# Nanobody mutations against a Methylosinus ProQ/FinO domain

Target, a ProQ/FinO domain-containing protein from Methylosinus: MIAGSPRVDLDGVVRAAITSEEIGQAERLLLEFESRARSRKIPASESHAVLAELVMSFPACFKPRDVRGRPAVAIGIHSDILERRPDLDLPKVRKALWVYVTGLDYLRGMIPGAPRIDLDGAVTQFVTEQEATNAKRRLAFLRDRIKAARVVADGKA

Starting nanobody, numbered sequentially along the chain: QVQLVESGGGPVEAGGSLRLSCAASGRTSSIAIMAWFRQAPGKEREFLSVLALRNGLTSIADSVKGRFTMSRDPAKITVYLQMNGLKPEDTAVYYCAAYSEEAIGYWYGGGGLLDWGQGTQVTVSS

Here is the predicted structure of the unmutated complex.
Amino acid sequence: MIAGSPRVDLDGVVRAAITSEEIGQAERLLLEFESRARSRKIPASESHAVLAELVMSFPACFKPRDVRGRPAVAIGIHSDILERRPDLDLPKVRKALWVYVTGLDYLRGMIPGAPRIDLDGAVTQFVTEQEATNAKRRLAFLRDRIKAARVVADGKA
Amino acid sequence: QVQLVESGGGPVEAGGSLRLSCAASGRTSSIAIMAWFRQAPGKEREFLSVLALRNGLTSIADSVKGRFTMSRDPAKITVYLQMNGLKPEDTAVYYCAAYSEEAIGYWYGGGGLLDWGQGTQVTVSS
């Protein structure tokens, strides 16, 4: 569902004309909404193939599982990926990035002042204190989920 | 194999200023990032500021924003921390840290830093 349904004036009259810029903005918002909705339905196994492709295409930015440490990535990296690889499916890229940035190895590196890198490995930003605090909270939540899953697996007798 | 030497610490009265320096030596050609931290007695090490050497991009912790600034010597691998309006709570050992481009991938284990200086004591009296 897109925000930006047709507007009604103060007198209840529907606006007769929508500019081409407003149409373009509405189309971008709709595309982003649909991409996020589709990405939620993508299984994690499909995200692994896209992650492998991101590591191959942008090895200065994305690290494989056998390399310790995952530098924080630049804010908005998905847009940069699609500029360089417009052939990739945005919902699958969003899912792959979500898996990557919510993993333990990535979250452990979200400390204040840690560099954020672009697709070419250049430092473009630094992790803020707020972002580090948010990452610490997400780490605690993820650890609790892992503990709960282990209890369920162990208790299936 | 990078050696970092901090200097410029010492006693100072509240409201005063100090300028800390950190000179890097050894295999300095690969250094990408330099940073300042501090550690007060009984507290965890606290991030203060960071600077990317290639482009001069900096960041500074909210707790000291407006009072502390980080800069570099463009001619050599030396960074500075200018500390103004010092308060007794700024009393700590101040540490310099350096990261190589190769170490950025290892940032995250054990604090993520490859090389640390020995620290310089700053003591702010009231």

Nothing here is measured: all structures and effects on binding are computed predictions.

## Design 1: E to R at position 101, Y to G at position 108

In silico, these CDR3 mutations should raise affinity. Binder E101 has no steady contact, whereas R101, a long hydrogen-bond donor, reaches the backbone of target G121. Binder Y108 rests on target G69, R108 and G109, but glycine only grazes I111. Binder G105 gains a backbone hydrogen bond with target R70, and binder L57 leaves Q125. The new bonds may outweigh the lost packing, though neither mutation is isolated. This becomes the working design.

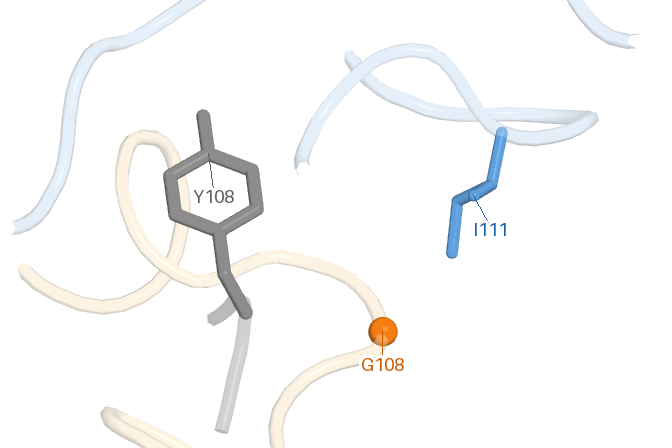
Y to G at position 108 near target I111, old binder overlaid on the new pose, with the old side chain gray, the new orange and target residues blue. Dashes in these pictures mark polar contacts in a single prediction; the text follows the consensus of the predictions, so the two can differ.

## Design 2: Y to R at position 106, W to Y at position 107

Let's talk about this CDR3 pair. It is predicted to hurt binding badly. Binder Y106 lies against target R68 and G69, which arginine only brushes, perhaps through charge repulsion. Binder W107 covers target I111, G113, A114 and P115 and hydrogen-bonds to the P112 backbone; tyrosine holds no steady contact. The pose shifts, and both mutations are dropped.

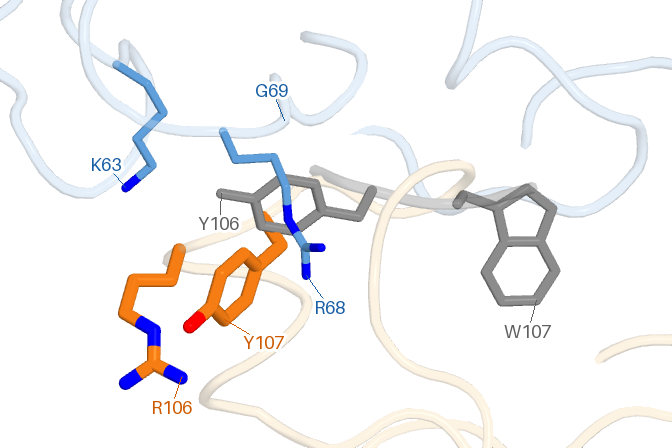
Mutations to R106 and Y107 near target K63, R68 and G69, old binder overlaid on the new pose.

## Design 3: G to N at position 105, W to K at position 107

Scored together, these get a predicted verdict of large loss. No reliable pose emerges. Flexible, charged lysine seems a poor substitute for a flat ring on a nonpolar patch, and asparagine may restrict the backbone that bonds to target R70. Neither is kept.

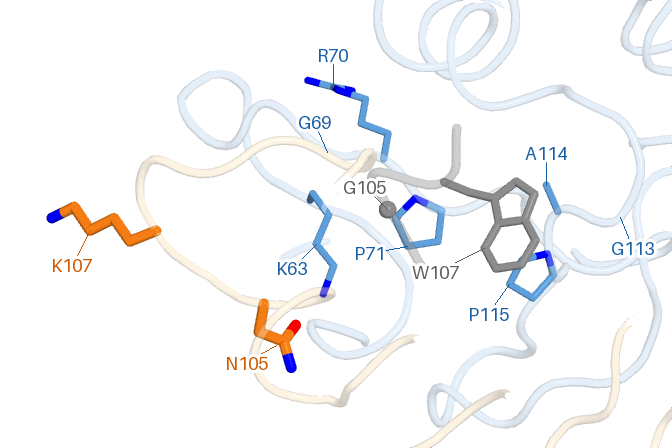
Mutations to N105 and K107 on the earlier pose, near target R70, P71 and P115.

## Design 4: R to V at position 101, W to Y at position 107

In silico, this pair should lower affinity sharply. Valine has no side-chain donor and loses the bond to target G121. Binder Y107 touches target G109, I111, A114 and P115, but misses G113 and the P112 hydrogen bond. Binder D62 also stops packing against target E129. The working design stands.

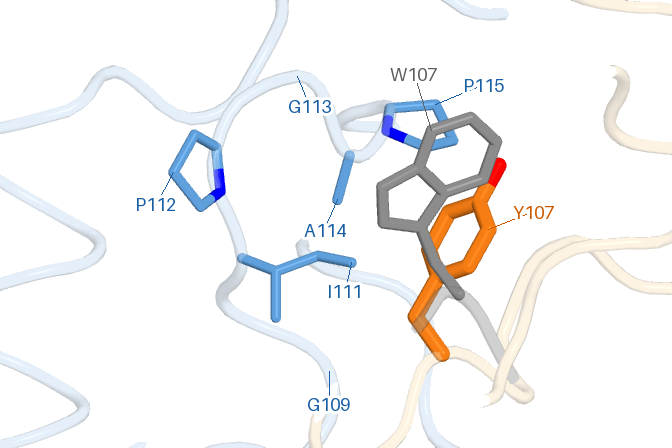
W to Y at position 107 beside target G109 and I111 through P115.

## Design 5: V to M at position 50, I to M at position 104

Now for two methionines. They are predicted to hurt binding severely, leaving no trustworthy pose. In the working design, CDR2's V50 sits against target G113 and F126, and CDR3's I104 against P71 and P115. These spots may prefer compact, branched side chains, although either mutation could be responsible. Both are discarded.

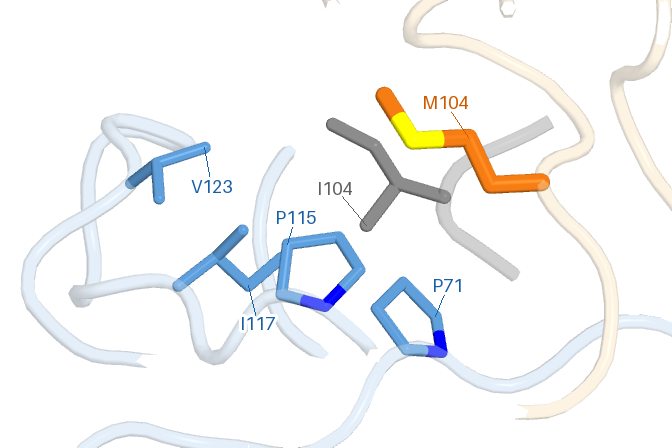
I to M at position 104 on the earlier pose, near target P71, P115, I117 and V123.

## Design 6: I to L at position 33, S to D at position 59

The computed verdict on this pair is a large loss, with no dependable pose. Before mutation, CDR1's I33 contacts target P115 and CDR2's S59 contacts F126. Leucine moves a branch point, while aspartate puts charge beside an aromatic ring; either might spoil the fit. Neither carries forward.

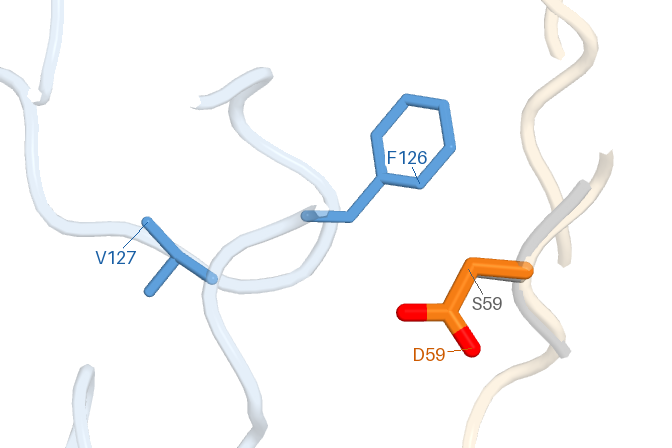
S to D at position 59 on the earlier pose, near target F126 and V127.

## Design 7: I to P at position 104, G to L at position 108

In silico, these mutations should greatly lower affinity. The model cannot place the binder with confidence. Proline constrains CDR3 where I104 meets target P71 and P115, and leucine adds bulk where glycine only skims target I111. Both are dropped.

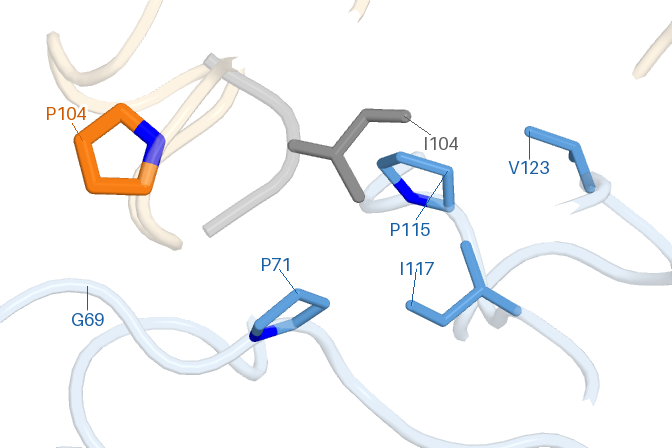
I to P at position 104 on the earlier pose, near target P71 and P115.

## Design 8: S to D at position 59

Let's take this mutation alone. It hurts predicted binding, though less than in design 6. Aspartate still touches target F126, but binder G105 loses its bond with target R70. Partly burying a charge may be costly; the contacts do not explain the distant loss. Serine stays.

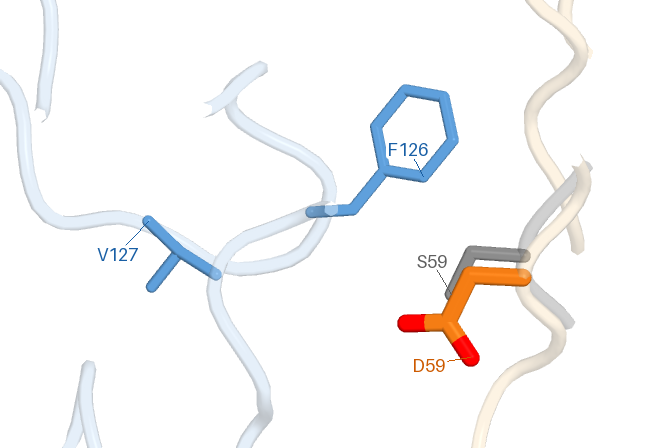
S to D at position 59 beside target F126 and V127.

## Design 9: W to Y at position 107

Scored alone, this gets a predicted verdict of large loss, with no credible pose. The mutation could therefore account for designs 2 and 4 by itself. Tyrosine is aromatic too, but its smaller ring apparently cannot reproduce tryptophan's fit across target I111 through P115. Tryptophan stays.

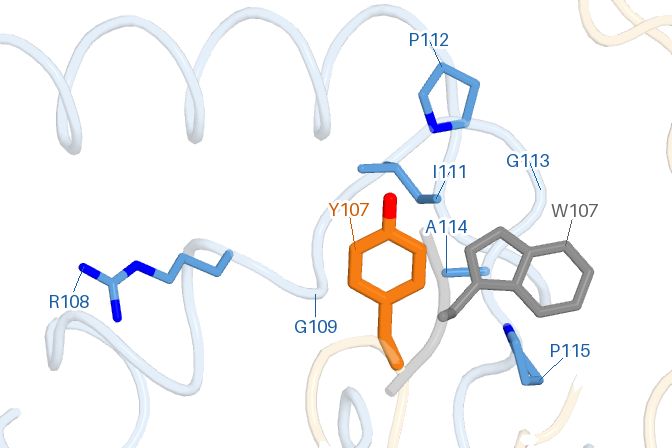
W to Y at position 107 near target R108, G109 and I111 through P115.

## Design 10: L to D at position 57, I to L at position 104

In silico, this pair should cut affinity steeply, and the pose is unresolved. Aspartate replaces the nonpolar CDR2 side chain resting on target T124, while leucine reshapes the contact with target P71 and P115. Their effects cannot be separated, and neither is kept.

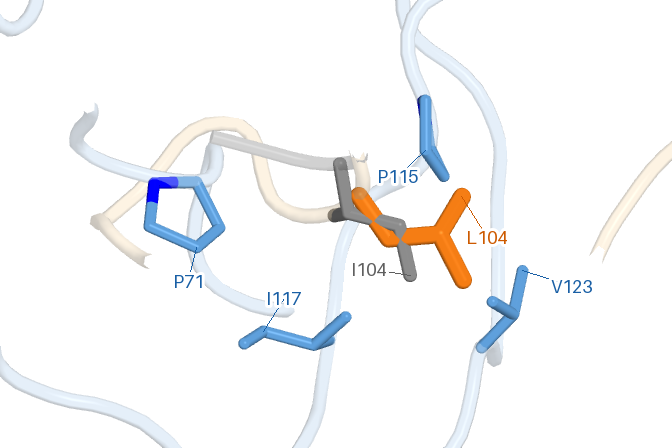
I to L at position 104 on the earlier pose, near target P71 and P115.

## Design 11: V to T at position 50, N to W at position 55

Consider these CDR2 mutations. They are predicted to hurt binding heavily, with no convincing pose. Threonine brings a hydroxyl to valine's spot against target G113 and F126. Bulky tryptophan removes the amide of binder N55, which hydrogen-bonds to the target V123 backbone. The working design is unchanged.

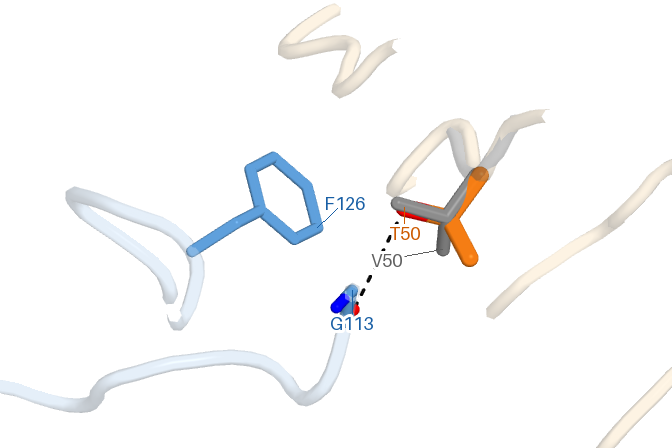
V to T at position 50 near target G113 and F126.

## Design 12: G to I at position 105, W to Y at position 107

The predicted verdict here is a loss. The pose shifts: binder I105 gives up the R70 bond and only grazes target K63, while Y107 leaves tryptophan's patch to brush target G69 and R70. Why this fares less poorly than tyrosine alone is unclear. Both are set aside.

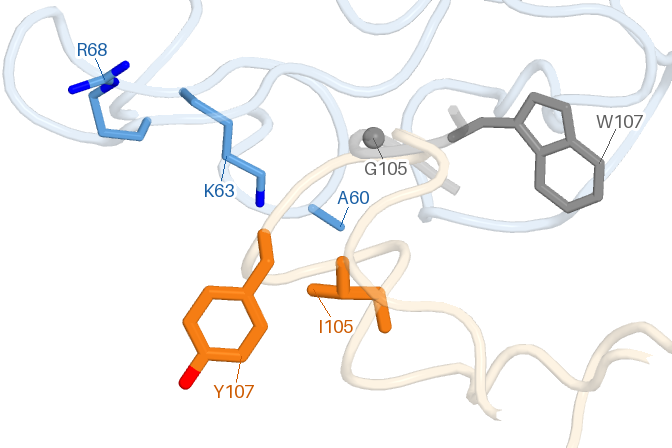
Mutations to I105 and Y107 near target A60, K63 and R68, old binder overlaid on the new pose.

## Design 13: I to P at position 104

In silico, this mutation should lower affinity drastically. No reliable pose is found, so proline suffices to explain design 7. It may shorten the reach toward target P71 and P115 or distort the neighboring G105 backbone. Isoleucine stays.

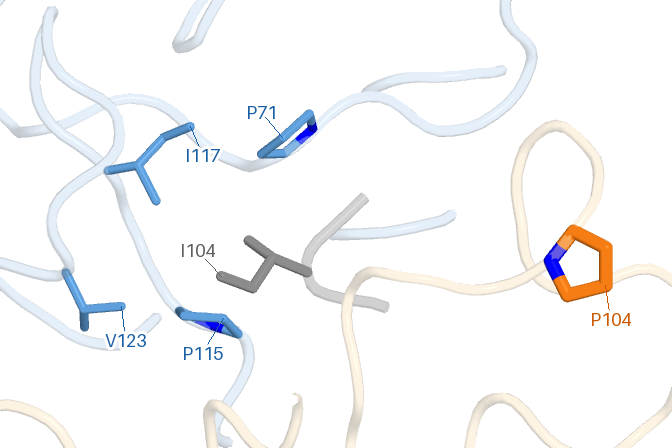
I to P at position 104 on the earlier pose, near target P71, P115, I117 and V123.

## Design 14: I to V at position 33, G to F at position 109

Let's talk about this pair. It is predicted to help binding. Valine keeps isoleucine's contact with target P115. Binder G109 has no steady contact, but phenylalanine packs against target R68 and R108, and aromatic faces generally suit arginines. That may explain the gain, though the mutations are not separated. Binder W107 loses its P112 hydrogen bond, suggesting that its packing matters more. This becomes the working design.

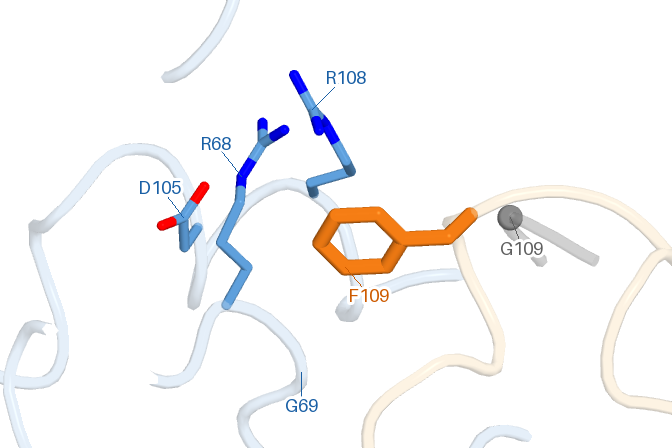
G to F at position 109 among target R68, G69, D105 and R108.

## Design 15: L to A at position 114

Scored alone, this CDR3 mutation gets a predicted verdict of gain. Neither leucine nor alanine touches the target steadily. However, binder R101 adds a hydrogen bond to the target D120 backbone and packs on G121, while W107 recovers its P112 bond. The smaller side chain may let the loop settle better. This is the new working design.

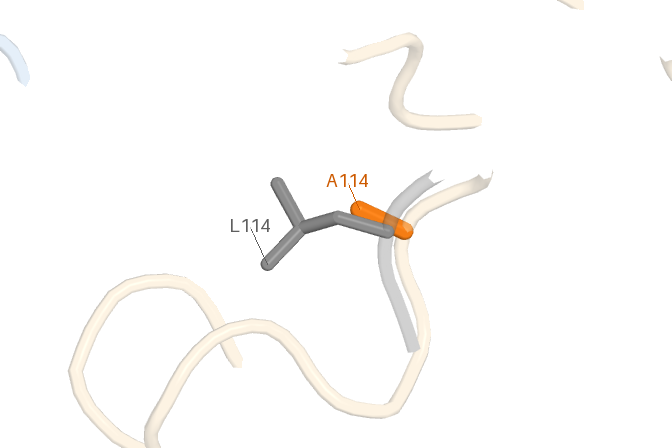
L to A at binder position 114, with no target residue close enough to draw.

## Design 16: A to L at position 52, I to L at position 104

In silico, these leucines should lower affinity substantially. Each keeps its predecessor's partner: target V123 for position 52 and P115 for position 104. Binder R54 gains a hydrogen bond to the V123 backbone, but N55 loses its own, L57 leaves target T124, and Y106 loses a bond to the target G69 backbone. The new shapes may displace their neighbors. Neither is kept.

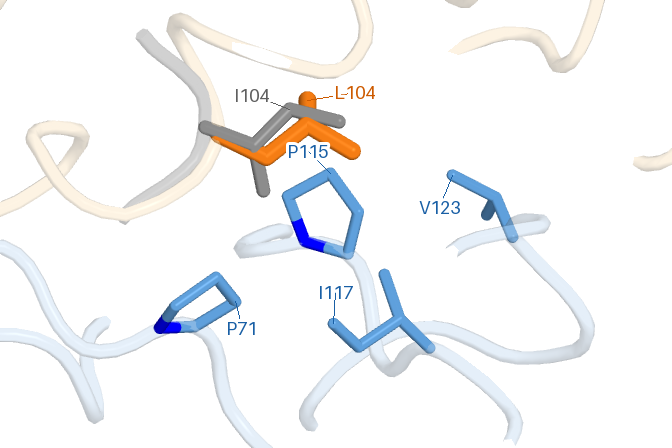
I to L at position 104 near target P71, P115, I117 and V123.

## What the predictions favor

Design 15 is the best overall, with a confidently modelled interface and predicted binding far better than the start. It carries V33, R101, G108, F109 and A114.

Final sequence: QVQLVESGGGPVEAGGSLRLSCAASGRTSSIAVMAWFRQAPGKEREFLSVLALRNGLTSIADSVKGRFTMSRDPAKITVYLQMNGLKPEDTAVYYCAAYSREAIGYWGFGGGLADWGQGTQVTVSS

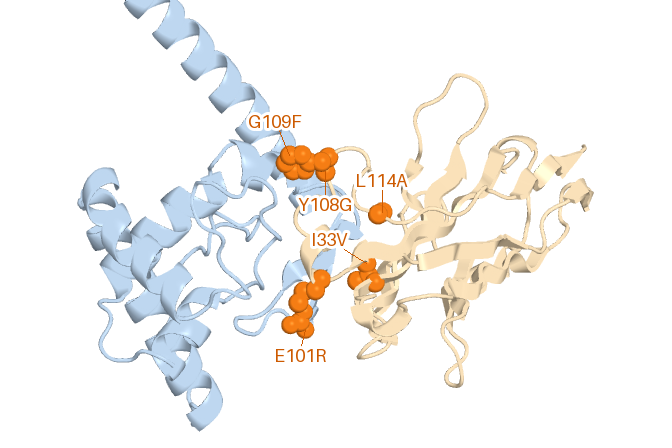
The final complex, target pale blue and binder pale orange, with side chains that differ from the start as orange spheres.

The predictions favor nonpolar cover for target I111 through P115. Binder W107 is central, supported by framework F47 and the branched V33, V50 and I104. Along target V123 through F126, they favor small A52, nonpolar L57 and uncharged S59, though of these only position 59 is tested alone.

Around that core, the favored design bonds to exposed target backbone: binder R101 to D120 and G121, N55 to V123, G105 to R70, and Y106 to G69. Aromatics at binder positions 106 and 109 meet target R68, with F109 also reaching R108. A small residue is favored at binder position 114, outside the interface.

The clearest things to avoid are tyrosine at 107, proline at 104 and aspartate at 59, each of which weakens predicted binding alone. Leucine or methionine at 104 and replacements at 50 also fare poorly, but that evidence comes only from paired mutations.